# Side-chain edits in a nanobody against a Zwartia CMD domain-containing protein

The binder covers a largely helical surface of a CMD domain-containing protein from Zwartia, where aliphatic and aromatic side chains lie among a few polar ones. All structures and binding outcomes here come from computation, not measurement.

Target sequence: MTNPPASAPQQDTLDRILGLTPGSLAFETRHQRAKVVDATQASEDLLLGAPIEGLPMSDRLLVALLACALTPSPELSAEYARRLHALNVPASLIESVSQGMIEQIQDTRLKQILSFTNTLITEPIKADKQALLTLQASGLTTPQITALAQLIAFVSYQVRVSAGLKALKTFGAQS

Starting nanobody: QVQLVESGGGLVQPGRSLRLSCAASGYLSGFFFEAWYRQAPGKQRELVASIILSILLLYADSVKGRFTISRDNGKNTVYLQMNSLKPEDTAVYYCNVFLGHYWGQGTQVTVSS

Computed backbone of the complex, before any changes:
Amino acid sequence: MTNPPASAPQQDTLDRILGLTPGSLAFETRHQRAKVVDATQASEDLLLGAPIEGLPMSDRLLVALLACALTPSPELSAEYARRLHALNVPASLIESVSQGMIEQIQDTRLKQILSFTNTLITEPIKADKQALLTLQASGLTTPQITALAQLIAFVSYQVRVSAGLKALKTFGAQS
Amino acid sequence: QVQLVESGGGLVQPGRSLRLSCAASGYLSGFFFEAWYRQAPGKQRELVASIILSILLLYADSVKGRFTISRDNGKNTVYLQMNSLKPEDTAVYYCNVFLGHYWGQGTQVTVSS
Repeated sequence: MTNPPASAPQQDTLDRILGLTPGSLAFETRHQRAKVVDATQASEDLLLGAPIEGLPMSDRLLVALLACALTPSPELSAEYARRLHALNVPASLIESVSQGMIEQIQDTRLKQILSFTNTLITEPIKADKQALLTLQASGLTTPQITALAQLIAFVSYQVRVSAGLKALKTFGAQS
Repeated sequence: QVQLVESGGGLVQPGRSLRLSCAASGYLSGFFFEAWYRQAPGKQRELVASIILSILLLYADSVKGRFTISRDNGKNTVYLQMNSLKPEDTAVYYCNVFLGHYWGQGTQVTVSS
């Protein structure tokens, strides 16, 4: 089984899903910090666009979807669900994860990954040494656990940025 | 603009300690991801320690129990306390935020007798 090659250049994900257009208040304000905008998209491309050994794209997108369900973000949830559908992930799994429901997942490794995701977002104090040992017992290496934690943190950041941009977009439309 | 200023490197004997500091300024959410990396001559840059979501501390196996990463939120500064230093810890140490997109200039740590 082979991974597809790197994708063609894409519009910035947050600009696209939030409908930010050049000239609008929200777009112009966001892009005054061009290096942050570029770093945000590059982080997404690294964590959700490039291969990561032992963390298939479908698993990473399910993590992202769960994080968006728990935080929450309707726009990011819809985007990550769309990407999962494009990978032919079963619709029932996508729907369950989008509702924060992971108890019925039969794949033990995936269930542990999603359980850790839930813990880190909803009860971060419990994301301690024991939680990490549980992931290791499920077969994840230290680099894979690090990448998983980075992904969860990135999506949490992405949700906050999205919420701020939505608020700014609403303010600009009222002027 | 995010700016990173590293300090605290030097030449020390094996078994001694050093404390590295990385002061960050500009737009920086702080608790998303902060890390220390190192690069020894002829080797690839490697992750040493990281703080994720201000709570989860992750360490490379080679430094567990000897190194401690911490953060002073009031000063927007990330620290790396390095105890029981070994010659194998000799490297340029880099502060990093935002998953490898913002780097400091690096500070040299040399451990030799």

Residues are numbered sequentially along each chain, not by an antibody scheme. Each step edits the reference, meaning the best design so far, and is compared with it.

Step 1. S29W in CDR1 with F98T in CDR3 gives a large predicted loss. Binder Ser29 has no stable contact, while Phe98 rests against target Ala39, Thr40 and Tyr157. The variant cannot be placed reliably, so removing the ring and adding bulk at 29 both remain possible causes. The starting design stays the reference.

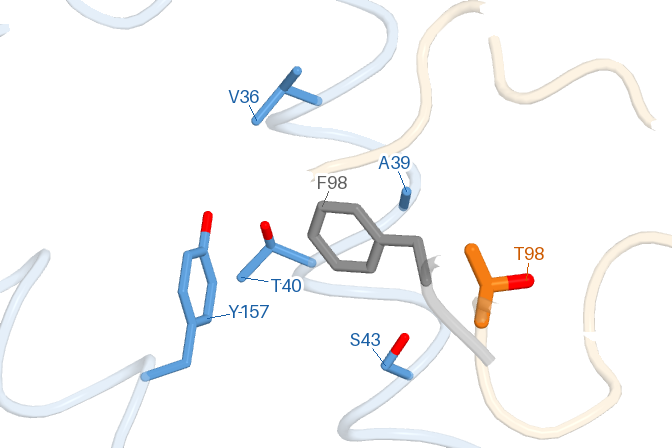
F98T near target Ala39, Thr40 and Tyr157, with the old side chain gray, the new one orange and target residues blue. In every panel, a dashed line is a polar contact in that particular model; the text goes by what most predictions agree on, which may be fewer bonds.

Step 2. L58M in CDR2 leaves computed binding about level. Leucine sits against target Leu132 and Thr146, whereas the more flexible methionine only grazes these and Thr142. Close packing here may matter little, and the edit is not kept.

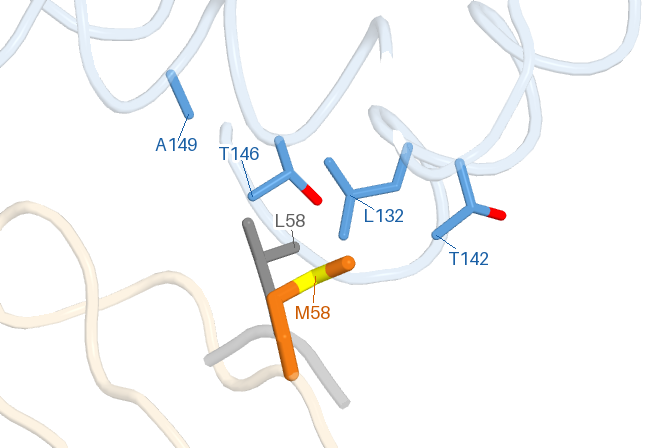
L58M beside target Leu132, Thr142 and Thr146.

Step 3. With I55L in CDR2 and F98H, computed binding goes down sharply. Binder Ile55 originally touches target Pro124, but no dependable pose emerges to show the new contacts. As in step 1, a more polar residue replaces Phe98, which suggests, without isolating the cause, that this site needs hydrophobic character. Both edits are dropped.

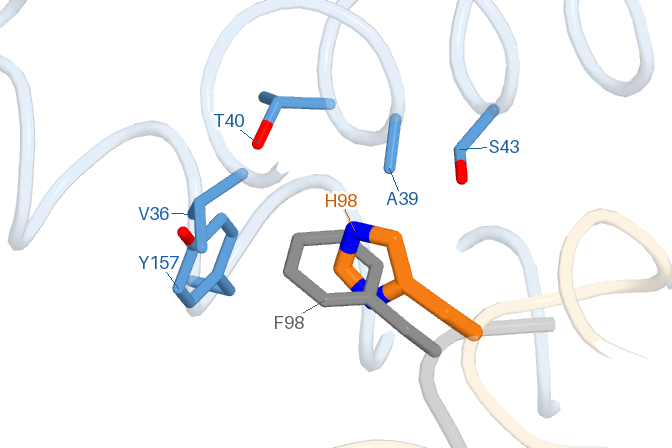
F98H near target Ala39, Thr40 and Tyr157.

Step 4. I55V brings a predicted gain and becomes the reference. Valine, one carbon smaller and still beta-branched, meets target Pro124 just as isoleucine does. The contacts do not explain the improvement.

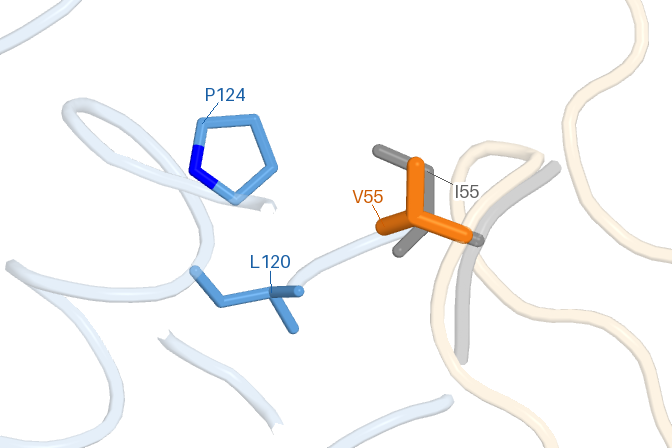
I55V beside target Leu120 and Pro124.

Step 5. Computed binding goes down with L99N and Y102V in CDR3. Binder Leu99 touches target Leu47, Gln150 and Phe154, but asparagine retains only Gln150, plausibly because an amide suits the two hydrophobic partners poorly. Valine cannot make Tyr102's hydrogen bond to the backbone of target Val36, and binder Phe98 loses target Thr40. Either edit could be responsible, and neither is kept.

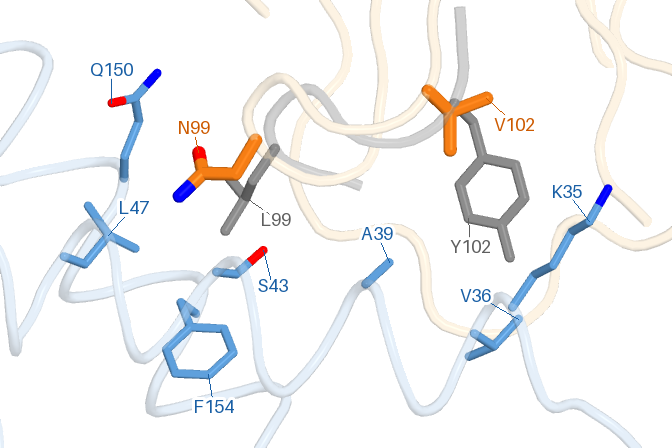
L99N and Y102V with target Val36, Leu47, Gln150 and Phe154.

Step 6. L56W in CDR2 produces a predicted loss and is discarded. Leucine contacts target Leu120 and Leu132. Tryptophan keeps Leu120 and reaches Phe116 and Ala127, but both it and binder Leu58 lose Leu132. The bulky indole may disturb the fit of the neighboring aliphatic side chains.

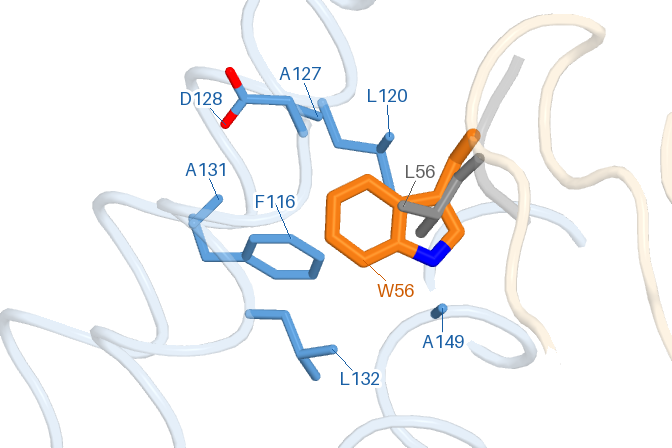
L56W among target Phe116, Leu120, Ala127 and Leu132.

Step 7. F32D in CDR1, L53F in CDR2 and H101F in CDR3 together send computed binding far down. Aspartate gives up Phe32's packing on target Ala153, Phe154 and Tyr157, a poor setting for a charge. Binder Phe53 adds target Ile152, while Phe101 trades histidine's hydrogen bond to target Ser43 for packing there. The pose shifts, pulling binder Val55 off target Pro124. The lost ring at 32 is a plausible but unproven cause, and the reference stands.

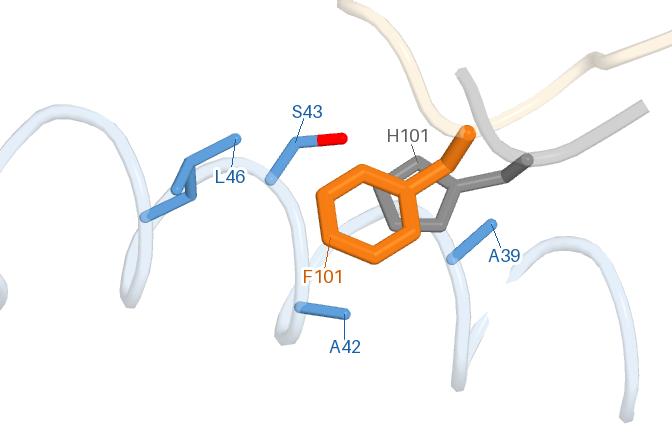
H101F beside target Ala39, Ala42, Ser43 and Leu46.

Step 8. Pairing L53F with L58I yields a predicted gain, and both carry forward. Binder Phe53 keeps leucine's contacts with target Leu120 and Ala153 and adds Pro124 and Ser156. Binder Ile58 holds target Thr146 but releases Leu132, and Ile52 picks up target Gln150. The ring may fill its mostly nonpolar site better, though the two edits share the credit. L53F also looks a less likely cause of the loss in step 7.

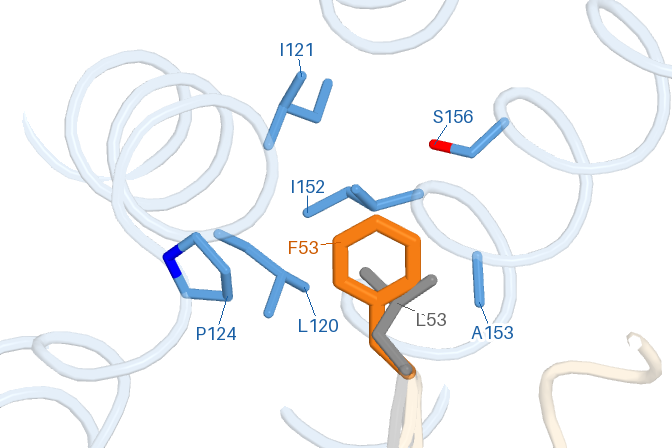
L53F among target Leu120, Pro124, Ala153 and Ser156.

Step 9. Computed binding goes up with I52V in CDR2 and G100P in CDR3, making a new reference. Binder Val52 keeps target Ala149 but loses Gln150. Where glycine has no lasting contact, Pro100 lies against target Ser43, Leu46, Leu47 and Gln150. The pair wins even though binder His101 loses its hydrogen bond to target Ser43. Proline may help by both adding nonpolar surface and stiffening the loop.

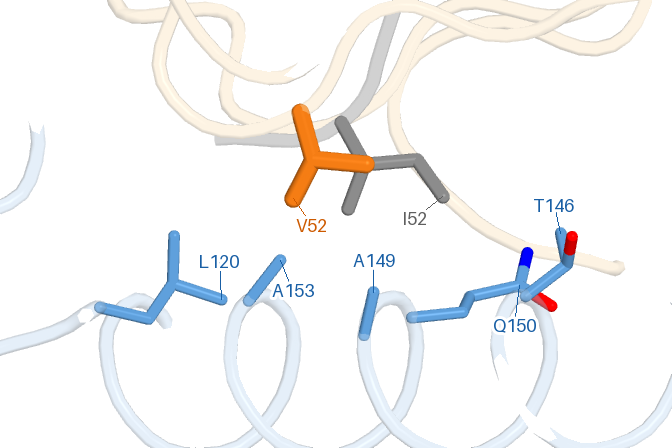
I52V near target Leu120, Ala149 and Gln150.

Step 10. A large predicted loss follows F33G in CDR1, combined with F53H and P100L. Glycine removes the ring that meets target Thr146 and Gln150. Histidine keeps target Leu120 and Ala153 but loses Ile152 and Ser156, and leucine holds none of proline's contacts. The pose moves, bringing binder Leu28 and Phe31 onto target Tyr157. With three sites weakened at once, no single cause can be assigned, and the edits are dropped.

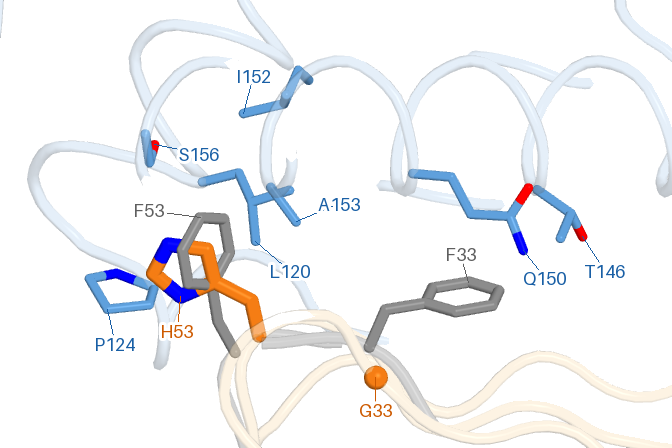
F53H and F33G with target Leu120, Thr146, Gln150 and Ala153.

Step 11. P100T alone makes computed binding go down. Threonine merely brushes target Ser43 and Leu46 and no longer reaches Leu47 or Gln150. Its hydroxyl and freer backbone probably suit this leucine-lined patch less well, so proline stays.

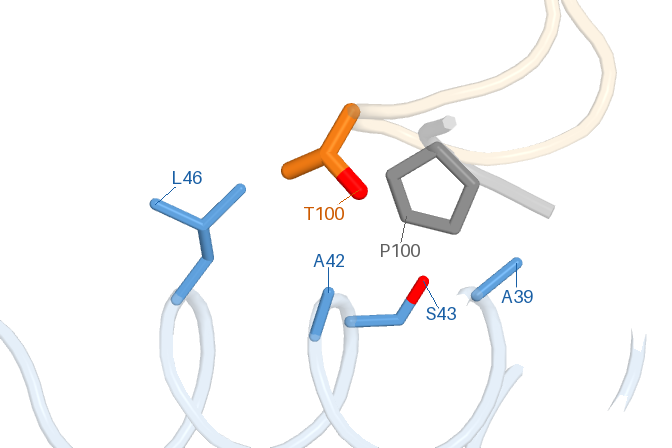
P100T near target Ser43 and Leu46, with the old binder overlaid on the new pose.

Step 12. The predicted loss from V52L with L99V is large. Position 52 touches target Ala149 either way. Binder Leu99 by now contacts target Ala39, Phe154 and Tyr157, whereas the shorter valine only skims Ser43. Binder Pro100 also loses target Leu47 and Gln150, and His101 loses target Ala42. The damage appears concentrated in CDR3, hinting that leucine's reach supports the loop. Neither edit is kept.

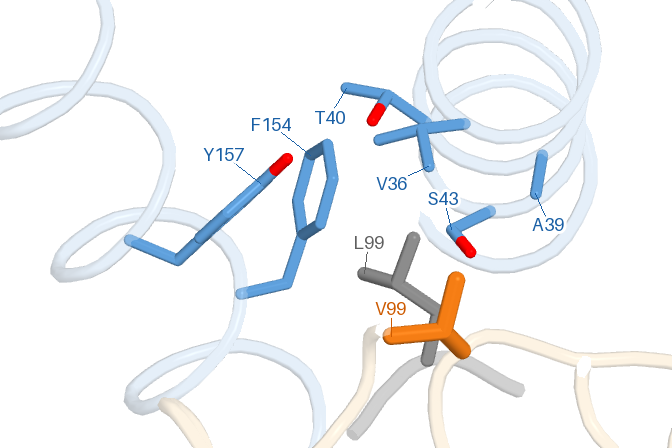
L99V near target Ala39, Ser43, Phe154 and Tyr157.

Step 13. S29F, F98L and H101Q give a predicted gain and enter the reference together. Binder Phe29 reaches target Tyr157, which serine does not, although Leu99 loses that contact. Binder Leu98 retains Phe98's contact with target Tyr157, adds Ala153 and Phe154, and hydrogen-bonds through its backbone to Gln150. Binder Gln101 exchanges histidine's packing on target Ala42 for hydrogen bonds to Ser43 and the Ala39 backbone. The contributions cannot be separated, but position 98 evidently need not be aromatic.

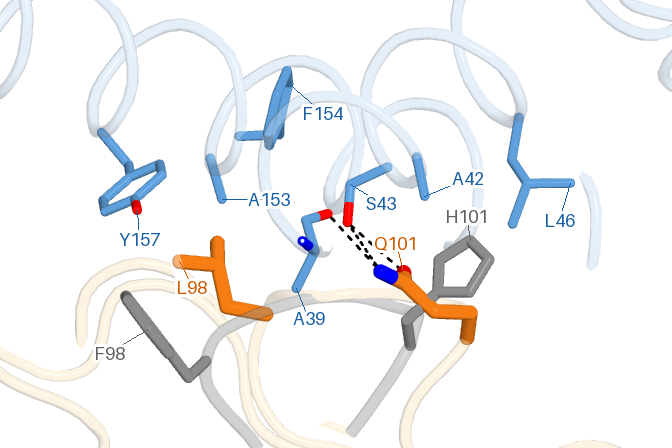
H101Q and F98L with target Ala39, Ser43, Phe154 and Tyr157.

Step 14. Computed binding goes down with P100L alone, so proline is retained. Leucine still meets target Leu46, Leu47 and Gln150 and makes a backbone hydrogen bond to Ser43. Binder Leu99 regains target Tyr157, but Asn96 loses its hydrogen bond to target Gln150. Since the packing largely survives, proline's advantage may lie in the loop shape it imposes.

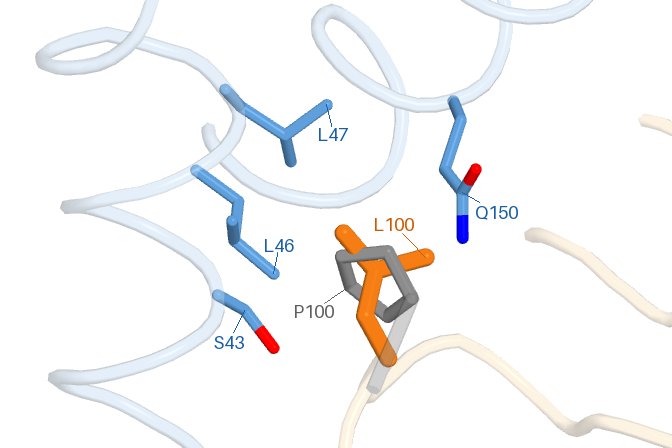
P100L among target Ser43, Leu46, Leu47 and Gln150.

Step 15. V52I, P100K and Y102E result in a predicted loss and are not kept. Position 52 still touches target Leu120 and Ala149. Lysine forfeits proline's contacts, glutamate loses tyrosine's contact with target Ala39, and binder Asn96 and Leu98 both lose hydrogen bonds to target Gln150. The charged side chains find no steady partners and may unsettle CDR3, though neither is tested alone.

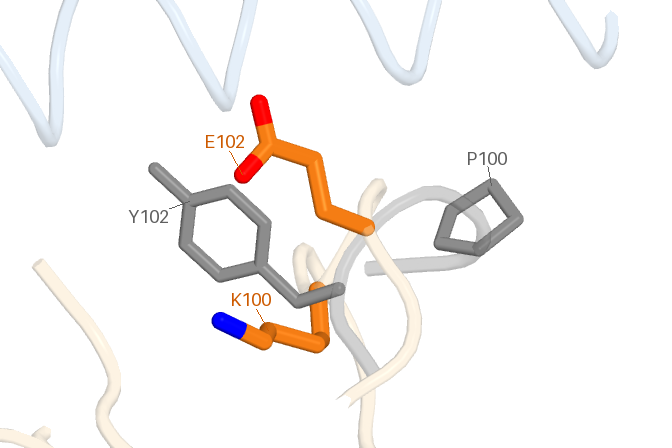
P100K and Y102E, with the old binder overlaid on the new pose and no target residue close enough to draw.

The best design overall is that of step 13, carrying S29F, I52V, L53F, I55V, L58I, F98L, G100P and H101Q. Its computed binding is far above that of the starting design, and its interface is predicted with confidence.

Final nanobody: QVQLVESGGGLVQPGRSLRLSCAASGYLFGFFFEAWYRQAPGKQRELVASIVFSVLLIYADSVKGRFTISRDNGKNTVYLQMNSLKPEDTAVYYCNVLLPQYWGQGTQVTVSS

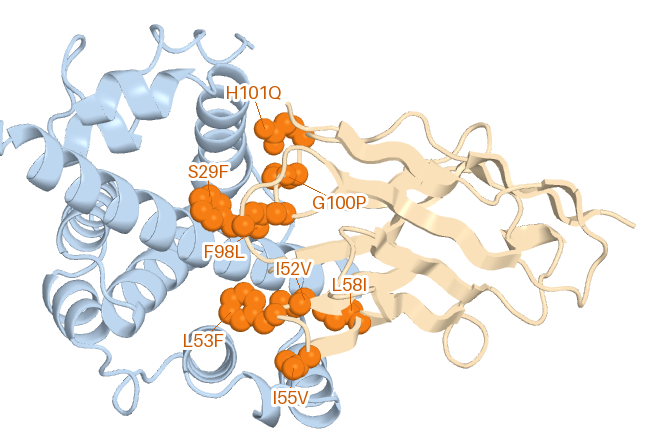
The final complex, with the target pale blue, the binder pale orange and side chains that differ from the start as orange spheres.

The predictions favor a mostly hydrophobic binding face, although many preferences rest on combined edits. In CDR1, they favor phenylalanines at 29 and 32 against target Tyr157, and at 33 against target Thr146 and Gln150. In CDR2, they favor Phe53 against target Leu120, Ile152 and Ala153, surrounded by modest aliphatic residues: Val52, Val55, Leu56 and Ile58. In CDR3, the preferred arrangement is Leu98 and Leu99 against target Phe154, with rigid Pro100 beside target Leu46 and Leu47 and Tyr102 on target Ala39. Polar groups fit where they have partners, as with binder Gln101 at target Ser43 and binder Asn96 at target Gln150. The predictions argue against tryptophan at 56, removing the rings at 32 or 33, polar residues at 98, polar or shorter ones at 99, charges at 100 and 102, and every tested replacement of Pro100.